Design review of a nanobody against chemocyanin

The target was chemocyanin, a small protein from the lily Lilium longiflorum.

Target sequence: VVYTVGDGGGWTFGTSGWPAGKTFRAGDVLVFKYNPAVHNVVSVPAGGYKSCTASPGSRVFKSGDDRITLSRGTNYFICSVPGHCQGGLKIAVTAA

Starting nanobody: QVQLVETGGGLVQPGGSLRLSCTASGFTISNYQMNWVRQAPGKGLEWLSSILPEGGRTLYADSVKGRFTISRDNAKNTLYLQMNSLQPDDTAVYFCAKPDYSSPSGGYDYWGQGTQVTVSS

This is the structural model for those sequences.
Amino acid sequence: VVYTVGDGGGWTFGTSGWPAGKTFRAGDVLVFKYNPAVHNVVSVPAGGYKSCTASPGSRVFKSGDDRITLSRGTNYFICSVPGHCQGGLKIAVTAA
Amino acid sequence: QVQLVETGGGLVQPGGSLRLSCTASGFTISNYQMNWVRQAPGKGLEWLSSILPEGGRTLYADSVKGRFTISRDNAKNTLYLQMNSLQPDDTAVYFCAKPDYSSPSGGYDYWGQGTQVTVSS
């Protein structure tokens, strides 16, 4: 299944609650739509999600229309632009 | 040539206020998110506040929320930080910085020499 993160609103502030009430499976695709001059997408482990940090070698997605396949378990994504993750631009998506 | 110059630091007593300025040349600050960061002695950089280009949305770290106010004057190409209720642990070198949007760790591609703020206990 293909999901657009945040539905019509896209990847922006206020999107952190978007996964609630949805059922995800490994292999499902998340599409992150956003202005790449404002945001990015970084896949992080659970610790990085909680602390809003990513290692310098982390994969950065910055196309504005990023397609990311879910792995089994909890997948964490943040915006690493300074202040954005702290301001709530992050999601946790659990796939069965 | 991109240049950021911070001014307005100094020595202040606890509870005091300072207003920092950051004048930019070589680019237009209204086109970018601009940030204030600080580095206390022996510590890493700490993000404090951001002002976004569209709509002027402002963001603050919990440690400064309610005490510090970020603003800018686009005509002067200048970023400001109004700091109220200063405490000794606010002692640091303060920098204005432009983000590197390609950095996974939330880095910066330009910043100035910084301005020292010292809050005496």

The site lay mostly on loops, around the target stretch S80 to H84 and the aromatic ring of F13. Binder Q33, in CDR1, hydrogen-bonded to target H84 and the P82 backbone, while binder W47, P99 and Y108 gathered around that proline. CDR2 covered target F13, and CDR3 reached a surface that included target V38, N40, V60 and K62. All structures and effects described here were computed rather than measured, with each outcome resting on a prediction of the interface.

1. E54D shortened a CDR2 side chain that had no steady contact with the target. Judged against the starting design, the variant's predicted hold was neither firmer nor looser, and the change was dropped. The aspartate also found no partner, which probably explained the indifference.

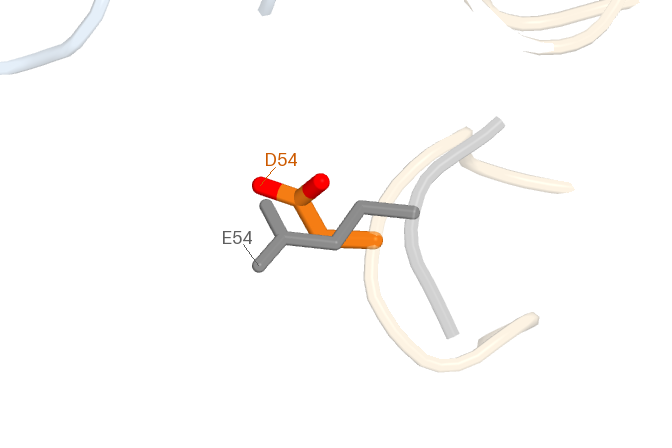
E54D is shown with the old side chain gray and the new one orange; target residues, blue in other close-ups, are too distant to appear. Here and below, any dashes link polar atoms that lie close in one sampled model; the text goes by what most predictions agree on, which may be fewer bonds.

2. S105L replaced a CDR3 serine that only grazed target A54. In terms of predicted binding, this was neither a gain nor a loss, so the starting design remained the current lead. The leucine lay against target A54, S55 and P56, but hydrogen bonds from binder S50 to target P82 and from binder Y101 to target N40 disappeared. Those losses may have offset the added packing.

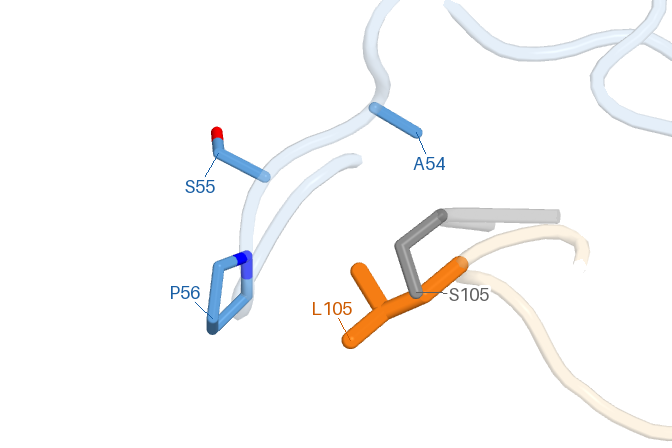
S105L is shown beside target A54, S55 and P56.

3. R57M and P99T altered a CDR2 arginine resting on target F13 and a CDR3 proline resting on target P82. The variant was predicted to bind more strongly and became the current lead. M57 stayed on target F13, T99 only brushed target V81, and the backbones of binder P104 and S105 gained hydrogen bonds to target N40 and S80, respectively. Removing a proline may have let CDR3 resettle, but neither change was tested alone.

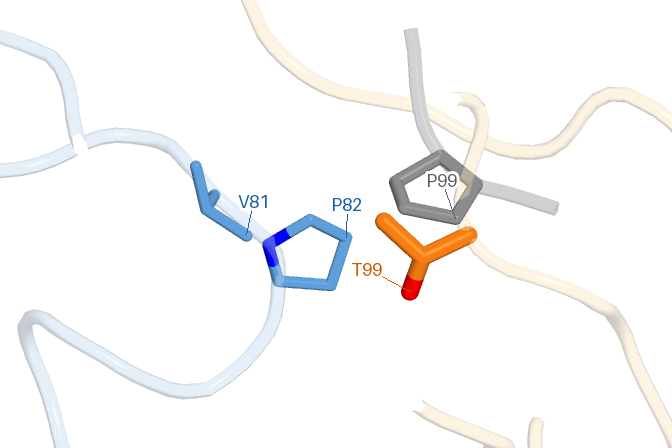
P99T is shown beside target V81 and P82.

4. Q33I replaced the CDR1 glutamine that hydrogen-bonded to target H84 and the P82 backbone. Predicted target engagement fell sharply relative to the current lead, and glutamine was kept. The variant could not be placed on the target with confidence, so its contacts were unknown. An isoleucine side chain cannot form hydrogen bonds, which suggested that a polar anchor had been lost.

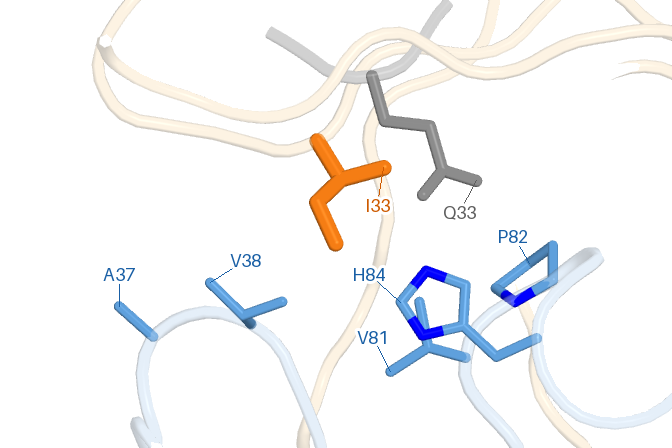
Q33I is shown with target A37, V38, V81, P82 and H84.

5. P104Y put an aromatic ring on a CDR3 position whose backbone bonded to target N40. The modelled hold was about as firm as the current lead's, and proline stayed. Tyrosine preserved the bond and added packing against target V60 and K62. The contacts did not explain why this brought no benefit.

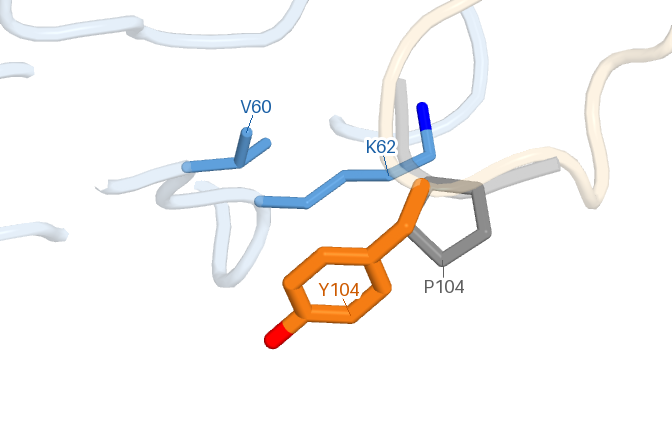
P104Y is shown beside target V60 and K62.

6. S103D and S105L changed two CDR3 serines, the first lightly touching target K62 and the second bonded through its backbone to target S80. For predicted binding, the pair was an improvement, and both entered the current lead. L105 spread over target A54, S55 and P56, while D103 only skimmed target N40 and S80. Binder P104 now leaned on target V60 and moved its backbone bond from target N40 to S80. Leucine's nonpolar packing was a plausible contributor, though its neutral result in variant 2 suggested that it needed D103 or the earlier changes.

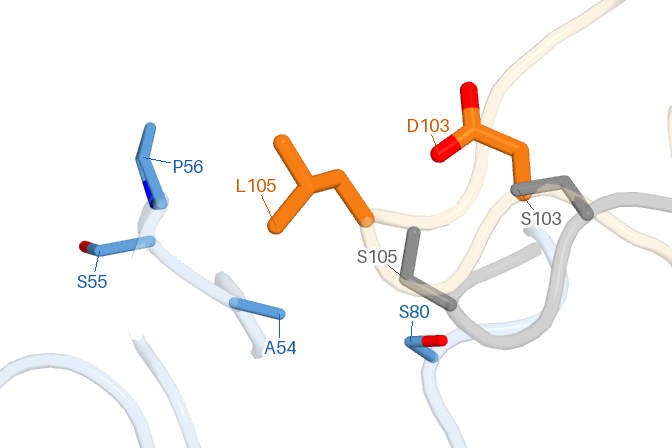
S103D and S105L are shown with target A54, S55, P56 and S80, with the old binder laid onto the new pose.

7. Y32A removed a CDR1 ring that made no lasting contact with the target. The variant seemed, in the prediction, to bind slightly more strongly, and it became the current lead. Alanine made no steady contact either, leaving the small gain unexplained.

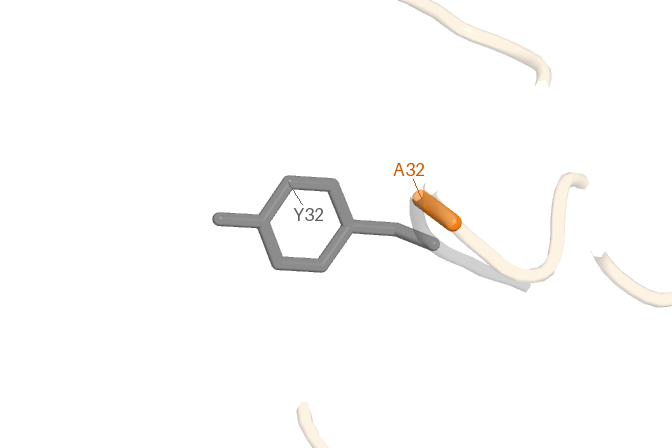
Y32A is shown with no target residue near enough to draw.

8. P104D replaced the proline that now touched target V60 and bonded through its backbone to target S80. Computed engagement was comparable to the current lead's, and the change was not adopted. Aspartate kept both contacts and formed a salt bridge with target K62. However, binder Y101 lost its backbone bond to that lysine and its packing on target V81, so one interaction may simply have been traded for others.

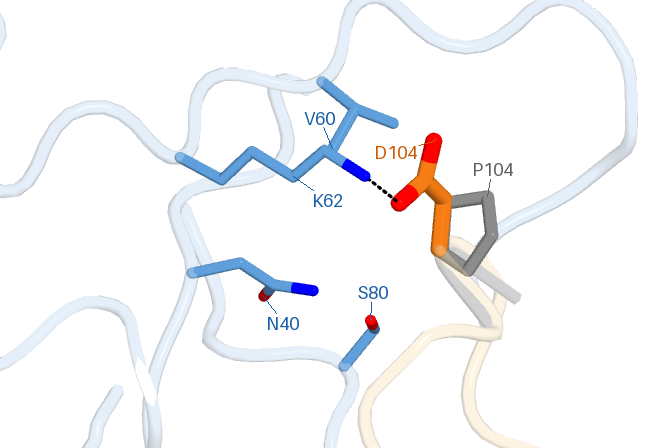
P104D is shown with target N40, V60, K62 and S80.

9. A32Y and M57R restored two starting residues, replacing an alanine with no steady contact and a methionine on target F13. Against the current lead, the predicted hold was little different, so A32 and M57 remained. Y32 again had no partner, R57 still lay on target F13, and binder Y101 lost packing on target V38 and V81. Arginine's long carbon stem could probably cover the phenyl ring much as methionine did.

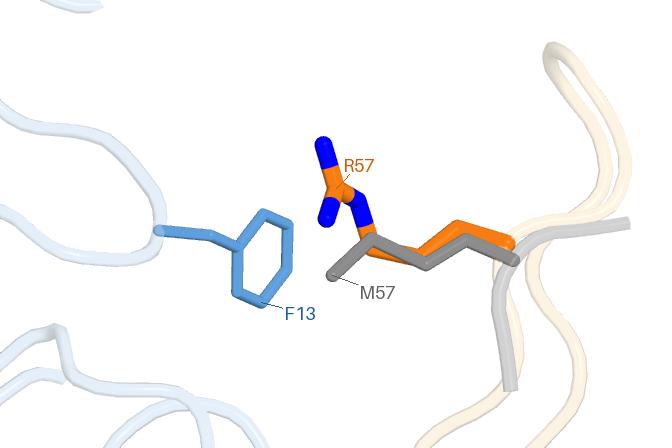
M57R is shown beside target F13.

10. M57I put a branched side chain in place of the methionine on target F13. In predicted binding, it neither gained nor lost ground, and the current lead stood. Isoleucine scarcely reached the ring, which suggested that this contact was dispensable, perhaps because binder L52 and L59 also covered it.

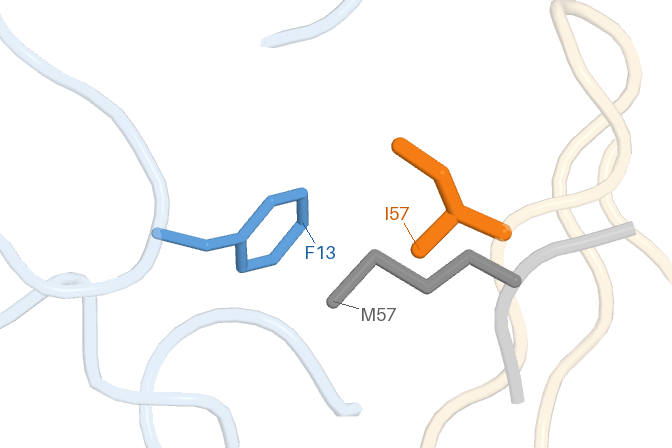
M57I is shown beside target F13.

11. M57L and L59V changed two CDR2 residues on target F13, of which L59 also touched target G83 and H84. The variant was expected to bind less strongly than the current lead and was set aside. Both new residues met target F13, but V59, while keeping target G83, no longer reached H84. The shorter valine was a reasonable suspect, although it was never tested alone and binder L52 picked up a contact with that histidine.

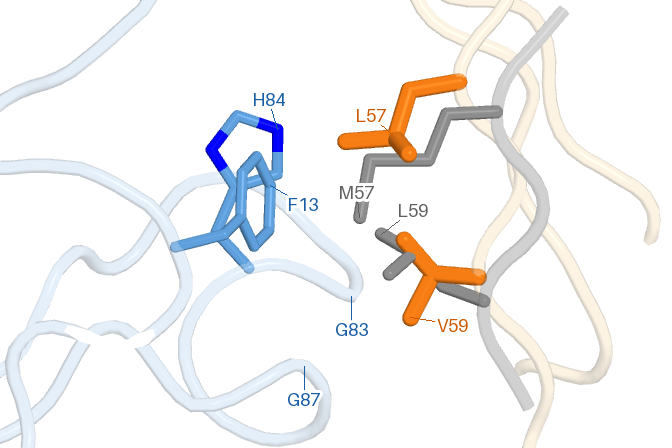
M57L and L59V are shown with target F13, G83, H84 and G87.

12. Y101V shrank a CDR3 residue that lay against target V38 and V81 and made a backbone bond to target K62. Modelled engagement was slightly reduced relative to the current lead, so tyrosine stayed. Valine touched only target A37, and was probably too short to span the two nonpolar side chains that the ring had reached.

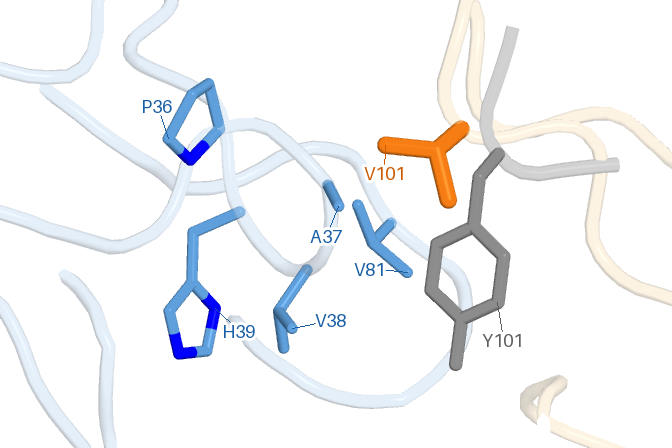
Y101V is shown with target P36, A37, V38, H39 and V81.

13. P104I replaced the CDR3 proline that rested on target V60 and bonded to target S80. Judged against the current lead, the predicted hold was looser, and the change was dropped. I104 touched target K62 and bonded through its backbone to target N40. Binder L105 took over target V60 and S80 but left A54, and binder Y101 lost its contacts with target K62 and V81. This shift of the loop seemed a likelier cause than bulk or the loss of proline, since tyrosine (in an earlier lead) and aspartate had been tolerated.

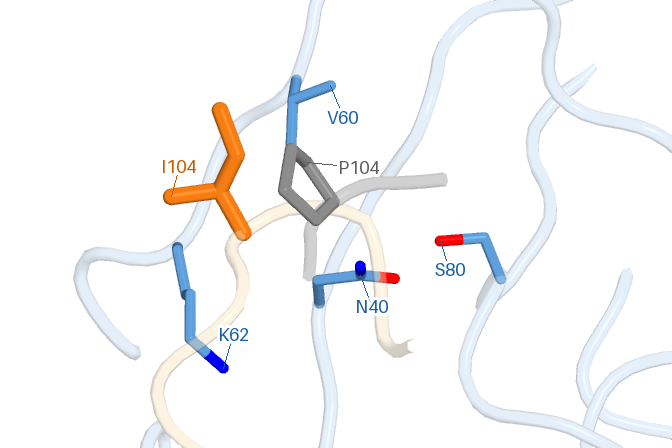
P104I is shown with target N40, V60, K62 and S80.

14. M57R and L105S reverted the methionine on target F13 and the leucine on target A54, S55 and P56. In terms of predicted binding, this was a step backward, and the current lead was retained. R57 kept the contact with target F13, whereas S105 gave up the leucine's patch for a backbone bond to target S80. Binder Y101 lost its contacts with target V38, K62 and V81. Arginine had been tolerated in variant 9, so suspicion fell on the serine.

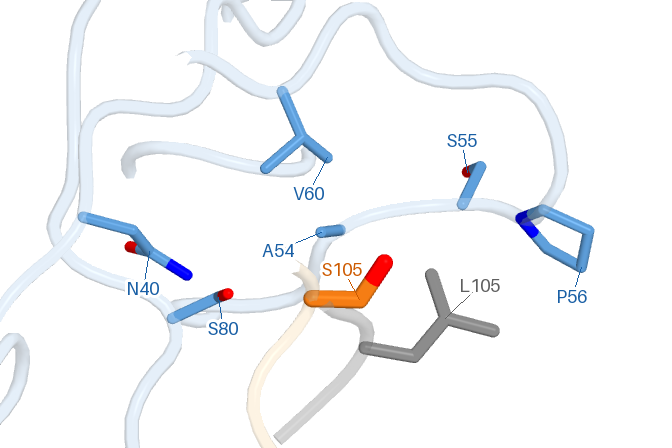
L105S is shown with target N40, A54, S55, P56, V60 and S80.

15. L105S alone removed the leucine from target A54, S55 and P56. The variant was predicted to bind less strongly than the current lead, and leucine was kept. Serine again bonded to target S80, and binder Y101 lost the same contacts. This isolated the value of L105 in this background, where it probably both covered the patch and helped position the rest of CDR3.

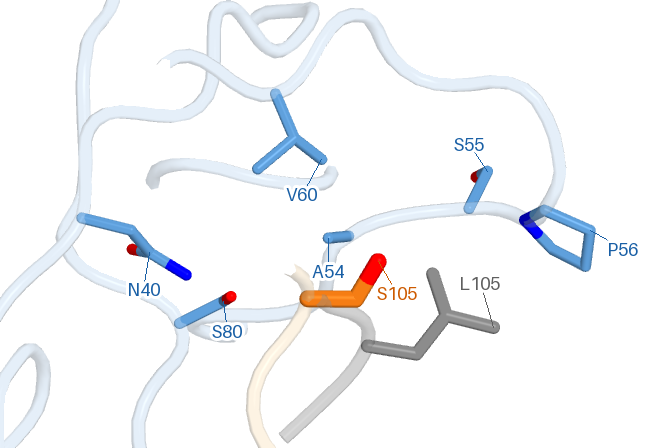
The single change L105S is shown with target N40, A54, S55, P56, V60 and S80.

16. D103H and L105S replaced an aspartate in glancing contact with target S80 and the leucine on target A54 to P56. Their computed effect was to reduce engagement relative to the current lead, and neither was kept. H103 only grazed target K62, S105 bonded to target S80, and binder W47 and P104 lost their packing on target P82 and V60, respectively. Histidine apparently could not make up for the missing leucine.

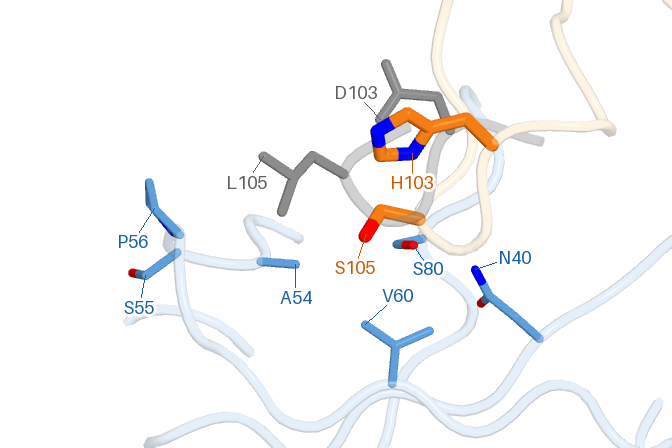
D103H and L105S are shown with target N40, A54, S55, P56, V60 and S80.

The best design overall was variant 7, carrying Y32A, R57M, P99T, S103D and S105L. Its predicted binding was far better than the starting design's, and its modelled interface was moderately confident.

Final nanobody: QVQLVETGGGLVQPGGSLRLSCTASGFTISNAQMNWVRQAPGKGLEWLSSILPEGGMTLYADSVKGRFTISRDNAKNTLYLQMNSLQPDDTAVYFCAKTDYSDPLGGYDYWGQGTQVTVSS

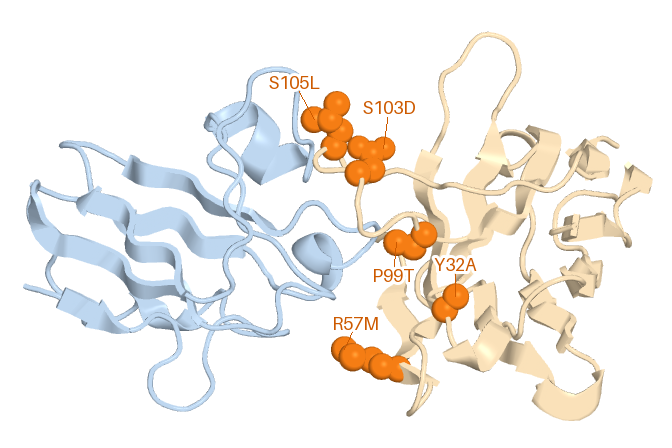
The final complex is shown with the target pale blue, the binder pale orange and the changed side chains as orange spheres.

The predictions favored a binder with a polar anchor amid largely nonpolar packing. Glutamine at binder position 33 supplied the hydrogen bonds to target P82 and H84, while the aromatic binder residues W47 and Y108, never varied, flanked that proline. Over target F13, the best design kept leucines at binder positions 52 and 59, and position 57 accepted methionine, isoleucine or arginine.

In CDR3, the predictions favored leucine at 105 for target A54 to P56, in a loop that also carried T99 and D103, and slightly preferred tyrosine to valine at 101. Binder position 104 tolerated proline, aspartate or tyrosine, though extra contacts there earned nothing. The changes to avoid were Q33I above all, then P104I, L105S and the M57L and L59V pair.